User: The target is a Kineosporia LppA family lipoprotein, possibly just one domain.

Target: MSASMSQADAEKELQSRPSYEQGSKDYLAMLAEMRGVFDELAPDLKWTQKEPAEVSSGICAPPFQKIEAAESGTFEAGYAQGSTPDAAWPEAKQKLIDIAAQYGFTVVNELRDAPQDRAITISNGQDGTVEFGDYGNTTLAVNGSCLLHENATSGNPSGG

Starting binder: MSKADALFQIAYGIFGLREFIDKFGVDAEELEDLFIELIDSFDLSPEDKEELKDEIRDLVREYPNPRDPEFVYGFRRLFNKFRRLLRDNR

This is the structural model for those sequences.
Amino acid sequence: MSASMSQADAEKELQSRPSYEQGSKDYLAMLAEMRGVFDELAPDLKWTQKEPAEVSSGICAPPFQKIEAAESGTFEAGYAQGSTPDAAWPEAKQKLIDIAAQYGFTVVNELRDAPQDRAITISNGQDGTVEFGDYGNTTLAVNGSCLLHENATSGNPSGG
Amino acid sequence: MSKADALFQIAYGIFGLREFIDKFGVDAEELEDLFIELIDSFDLSPEDKEELKDEIRDLVREYPNPRDPEFVYGFRRLFNKFRRLLRDNR
């Protein structure tokens, strides 16, 4: 067995991160900024949703998988019919990367960078990843880090 | 890292689907086979397993190119359903 983090150490790590609720707000804000870049530079994209949204959540990857208060979520700006025009792509790409960096997503992997064949992932150095794809249609999403839901000491009355 | 290990990590949000496809050169049928194998490796109800398997088969039939954003979008939603079912069954 590899020298994995104990559950107590894993819980301590998650306590050092933002809450799930705060992380979700940050991911949605980041996606909204990124969406704004494409709305400006590629206005002919026909997005299937009006604004970014959380689309699901689930159990975290090891070593956090047994921590019931923790989840990682998936957040989407959506997908869109169309591609960013070639002339606009260098600016759109750089703005995407710059916005991601403001939110701690700094490890860029440009998997493909050709007309209608673009794939970029950007990691936050944890388990969070921004994903951008364009293969004639476009996707933009975040797989969030594993985060603890807020432990509501202030607003969690039992029914009495 | 094996293809199966990478696919498992996609379920936990560690490894992007686009990065996985490009790094390992998988096609949609290979993703289907790996996802079915992954589903079978977990203790889910037979009904949940069949639902997930039917959904991936339908997705691959409709969008056989895994770089198609429609495939990527559908596959991500299906993986998120899988992750939710795993949580609900612990």

Expert: All structures and binding effects here are computed, not measured.

User: Binder I14 rests on target A61, binder R18 grazes target L111 and Y135, and binder Y73 lies against target E76 and Y79. Do I14->V, R18->Q and Y73->M make a better binder?

Expert: Yes, a better one is predicted, and it becomes the baseline. V14 and Q18 make only glancing contacts, while M73 meets target Y79 and T139. These contacts don't explain the gain.

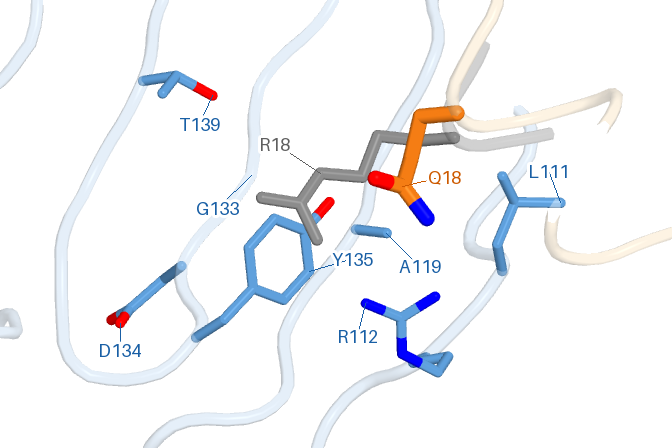
Binder R18->Q near target L111, R112 and Y135, with the old side chain gray, the new orange and the target blue. The close-ups each come from a single predicted structure, whose polar contacts are dashed; the discussion ignores those that don't recur across predictions.

User: Binder R87 forms a salt bridge with target E71 and hydrogen-bonds to E68's backbone. Does R87->K enhance binding?

Expert: Yes, predicted binding improves, so K87 stays. It trades the salt bridge for backbone hydrogen bonds with target I67, E68 and A70. Lysine's compact tip may fit this loop better.

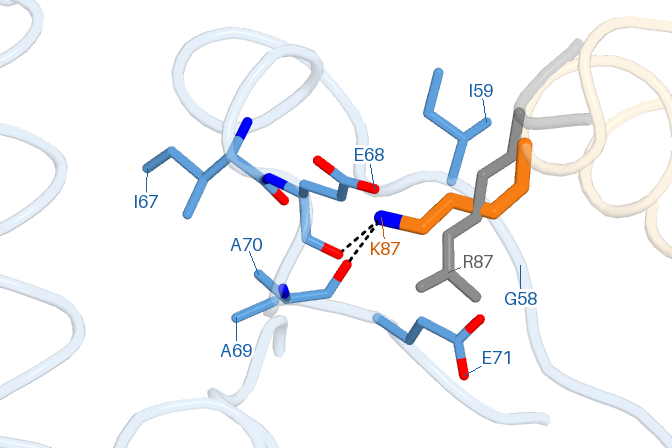
Binder R87->K beside target I67, E68, A70 and E71.

User: Binder R83 hydrogen-bonds to target S72 and the G58 and I59 backbone. Would R83->I disrupt binding?

Expert: Yes, severely in the prediction, so R83 stays. Isoleucine still touches target G58 and I59, but its hydrocarbon side chain cannot hydrogen-bond, which probably explains the loss.

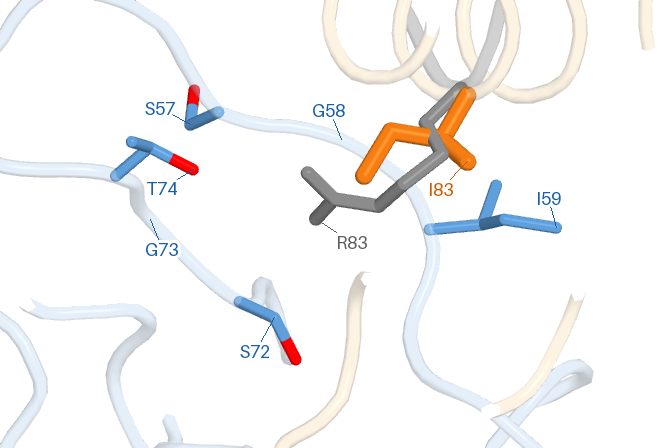
Binder R83->I near target G58, I59 and S72.

User: Binder D22 pairs with target R112. I'm worried D22->E might wreck binding. Should I be?

Expert: No, it is expected to help, and joins the baseline. Glutamate keeps the salt bridge, and its extra length probably allows the added packing against target L111 and R112.

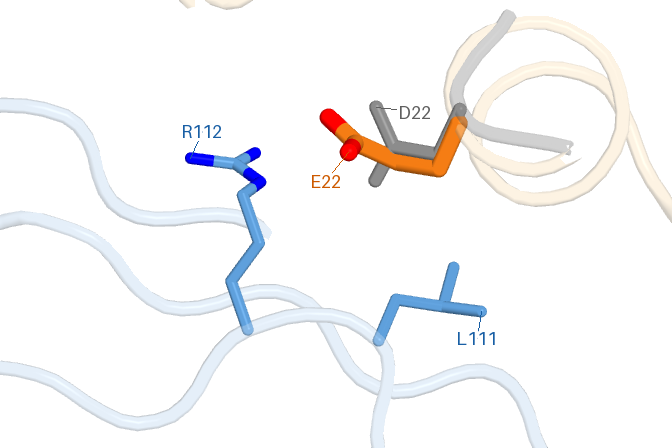
Binder D22->E beside target L111 and R112.

User: Binder N80 touches target S56 and hydrogen-bonds to T74, while binder R83 bonds to target S72. Do N80->A and R83->K make a better binder?

Expert: Yes, by prediction, and both carry forward. A80 rests on target T74 and bonds to S56 through its backbone. K83 retains a hydrogen bond to target S72, and binder Y12 settles against target I59, C60 and A61. Smaller side chains may allow closer seating, though neither replacement is tested alone.

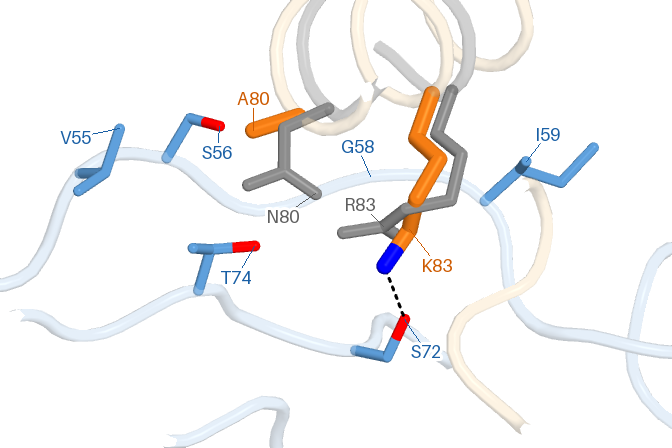
Binder N80->A and R83->K near target S56, I59, S72 and T74.

User: Binder G16 skims target T129 and E131, and binder V72 contacts target T139. Does the variant with G16->K and V72->H enhance binding?

Expert: No, it reduces predicted binding and is dropped. K16 forms no salt bridge with target E131, H72 loosens from target T139, and binder Q18 loses its backbone bond to target E131. Either larger residue might fit poorly.

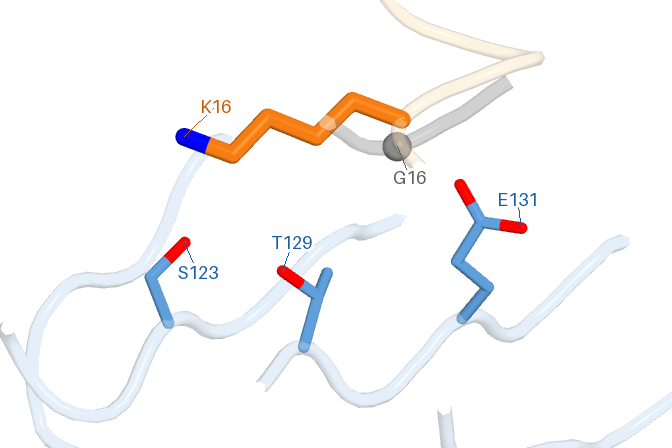
Binder G16->K near target S123, T129 and E131.

User: The backbone of binder L17 hydrogen-bonds to target E131. Would L17->I disrupt binding?

Expert: No, modelled binding looks undisturbed, and the baseline keeps L17. The bond persists, presumably because either residue offers the same backbone.

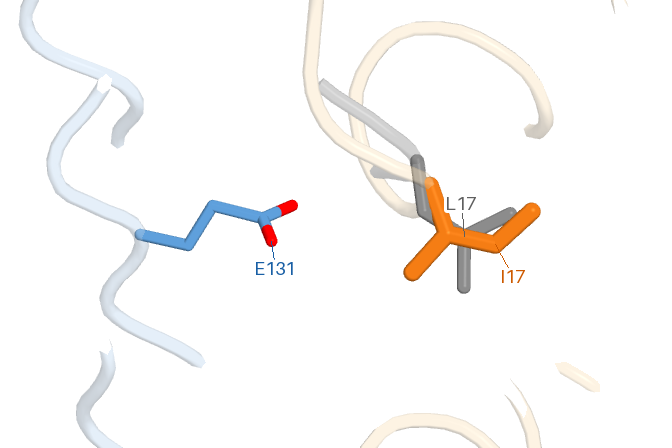
Binder L17->I beside target E131.

User: Binder I10 has no steady target contact, and binder V14 grazes target D127 and T129. Binder L17 bonds to target E131, and binder E19 to target N109 and T121 while touching L111. Should I worry about combining I10->Y, V14->K, L17->I and E19->A?

Expert: No, predicted binding improves, making this the baseline. Y10 stays off the target, K14 adds a backbone bond to target T129, and I17 keeps its bond. A19 retains only the packing on target L111. The new backbone bond may help, but the credit cannot be divided.

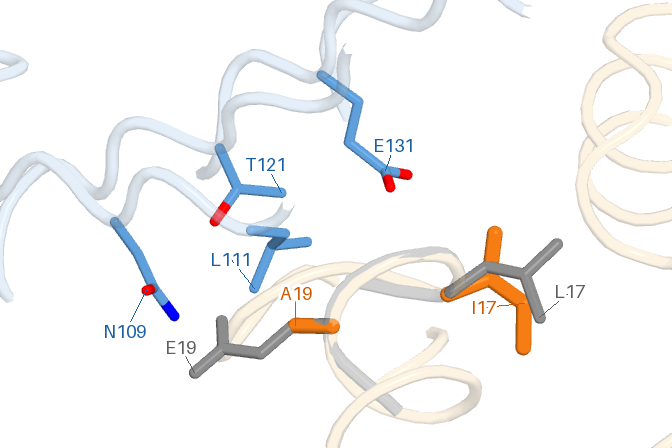
Binder E19->A and L17->I near target N109, L111, T121 and E131.

User: Binder A4 lacks steady target contact, while binder Y12 lies along target I59, C60 and A61, bonding to I59's backbone. Binder E22 pairs with target R112, and binder M73 touches target E76 and Y79. Do A4->V, Y12->F, E22->D and M73->L make a better binder?

Expert: No, it's predicted to be no different, so none is kept. V4 stays away, F12 loses the hydrogen bond but still packs, D22 keeps the salt bridge, and L73 adds target G78. Since glutamate earlier beat aspartate at 22, small effects may cancel.

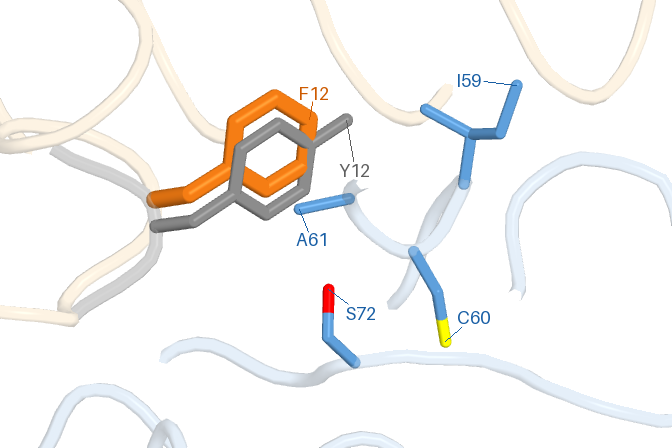
Binder Y12->F near target I59, C60 and A61.

User: Binder K14 bonds to target T129, binder K81 grazes target S56, and binder L86 rests on target I59. Binder R84 hydrogen-bonds to target S57 and pairs with E71. Does combining K14->S, K81->M, R84->M and L86->G enhance binding?

Expert: No, computed binding falls, and the baseline stands. S14 adds bonds to target S123 and Q126, but M81 loses contact, M84 loses the polar links, and G86 hardly reaches target I59. Those losses, perhaps with glycine destabilizing the helix, may outweigh the additions.

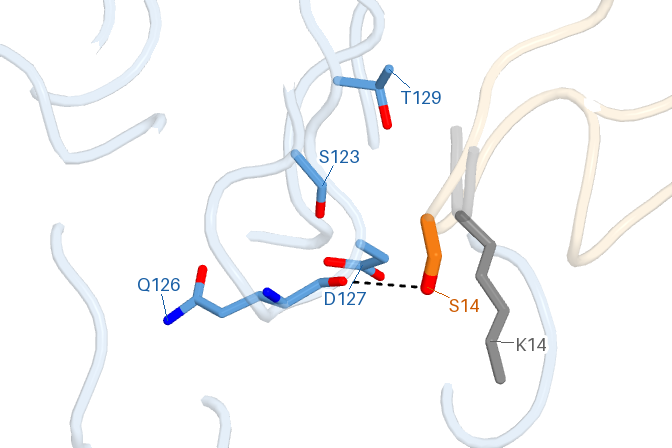
Binder K14->S near target S123, Q126 and T129.

User: Binder G16 sits in a loop, brushing target T129, E131 and N143. Would G16->H disrupt binding?

Expert: Yes, predicted binding suffers, so glycine stays. Histidine hydrogen-bonds to target E131, but binder I17 and Q18 lose their backbone bonds to it. Together with the lysine variant, this suggests the loop needs glycine's small size or flexibility.

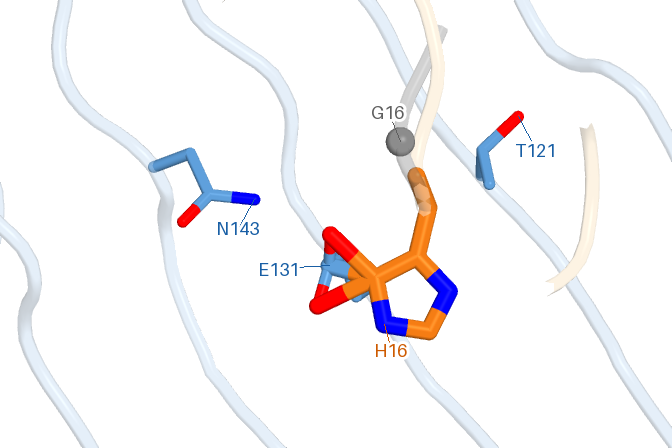
Binder G16->H near target T121, E131 and N143.

User: Binder P69 nestles among target Y79, Y135, N137, T138 and T139, and binder K83 bonds to target S72. Might P69->Y and K83->Y wreck binding?

Expert: Yes, binding is predicted to worsen sharply, and both are discarded. Y69 loses target Y135 and T138, while Y83 loses the bonds to target S72. The latter echoes isoleucine at 83, though either bulky ring could be responsible.

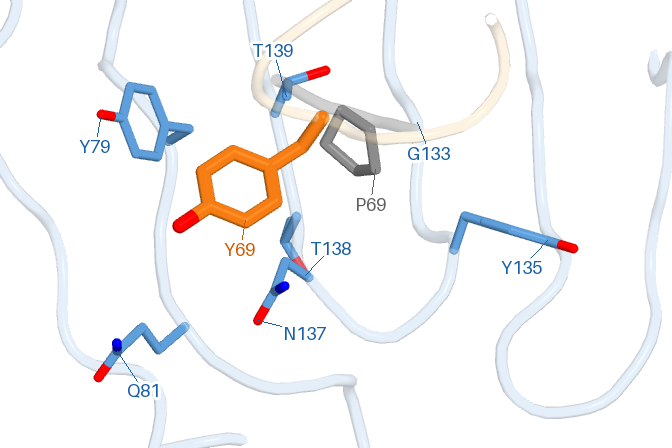
Binder P69->Y near target Y79, Y135, N137 and T139.

User: Binder R77 forms a salt bridge with target E76. Does R77->I make a better binder?

Expert: No, the prediction is about the same, so R77 remains. Isoleucine packs against target V55 instead, and that hydrophobic contact may offset the lost charge pair.

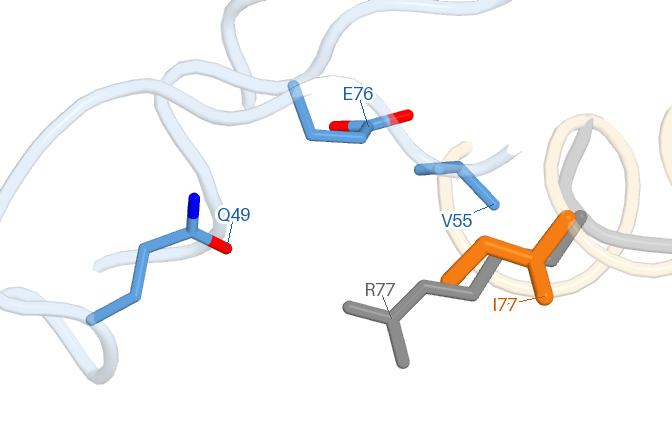
Binder R77->I near target V55 and E76.

User: Binder R84 links to target S57 and E71, and binder L86 contacts target I59. Does the variant with R84->V and L86->Y enhance binding?

Expert: No, it greatly reduces predicted binding and is set aside. Y86 still contacts target I59, but short, nonpolar V84 loses the hydrogen bonds and salt bridge. That makes 84 the likelier cause, although 86 changes in both variants that replace it.

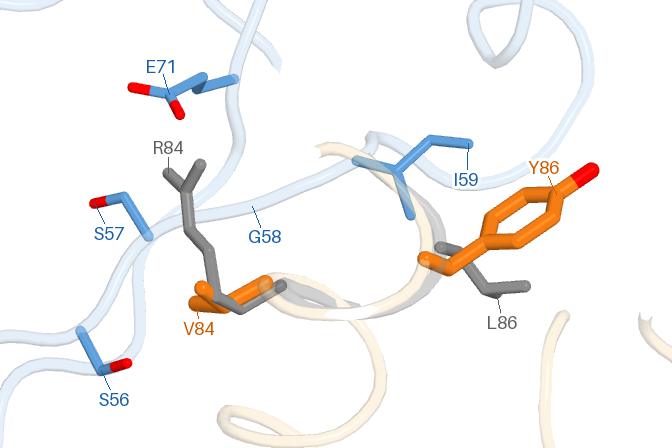
Binder R84->V and L86->Y near target S57, I59 and E71.

User: Binder R90 touches target I59, bonds to K66's backbone and pairs with E68. Would R90->T disrupt binding?

Expert: No, computed binding holds steady, and the baseline is unchanged. Threonine merely brushes target I59, while binder K87 regains a bond to target I67. Contacts from the flexible chain end may be worth little.

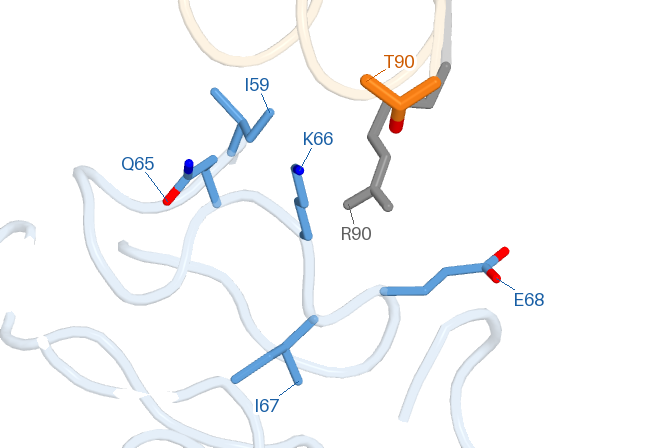
Binder R90->T near target I59, K66 and E68.

User: Binder Q18 hydrogen-bonds to target E131 and F132, and binder K83 to target S72. Should Q18->R with K83->I worry me?

Expert: Yes, a large loss is predicted, so neither stays. R18 trades its bonds for a salt bridge with target D117, close to the like charge of target R112. I83 loses the bonds to target S72. Isoleucine there is already very costly alone, so R18's share is unclear.

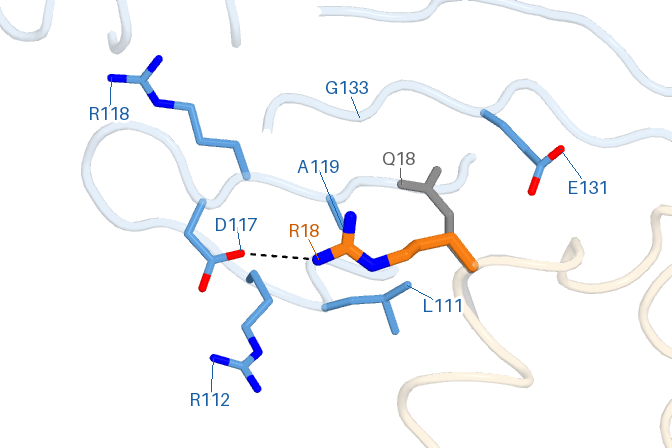
Binder Q18->R near target R112, D117 and E131.

User: Binder Y12 covers target I59, C60 and A61, and binder E70 rests on target Y79. Do Y12->N and E70->R make a better binder?

Expert: No, predicted binding is similar, and the baseline stays. N12 keeps target A61 and bonds to S72, perhaps compensating for lost packing. R70 still rests on target Y79, a contact that seems indifferent to charge.

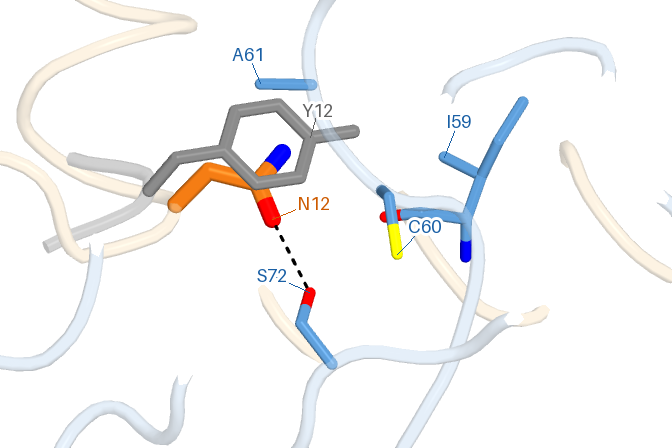
Binder Y12->N near target I59, A61 and S72.

User: Which design is best overall, and what does this target want?

Expert: The best is the baseline formed by adding I10->Y, V14->K, L17->I and E19->A. It is predicted to bind far better than the start, with a confidently modelled interface.

Final binder: MSKADALFQYAYGKFGIQAFIEKFGVDAEELEDLFIELIDSFDLSPEDKEELKDEIRDLVREYPNPRDPEFVMGFRRLFAKFKRLLKDNR

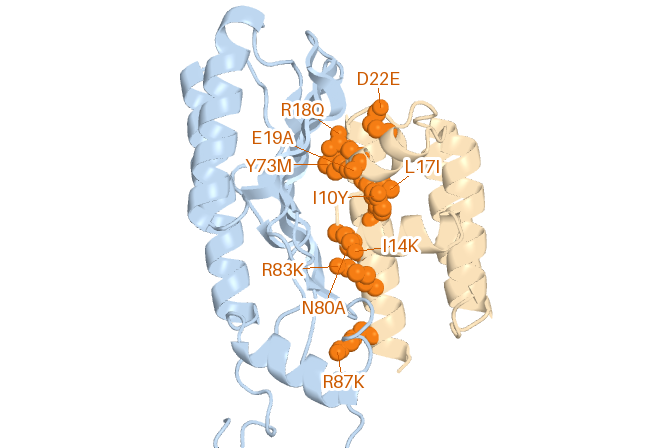
The final complex, with target pale blue, binder pale orange and side chains that differ from the start as orange spheres.

The predictions favor long, positively charged side chains on the binder's last helix: lysine or arginine at 83 to bond with target S72, lysine at 87 for the backbone around target E68, and probably arginine at 84 for target S57 and E71.

Along the target strand carrying T129 and E131, they favor backbone hydrogen bonds from binder 14, 17 and 18, with glycine at 16. Glutamate at binder 22 suits target R112. Binder P69 by target Y135 and L86 on target I59 look worth keeping, though neither is tested alone. Binder 12, 70, 77 and 90 appear more tolerant.

The predictions argue against isoleucine or tyrosine at binder 83, bulk at 16, and probably nonpolar residues at 84.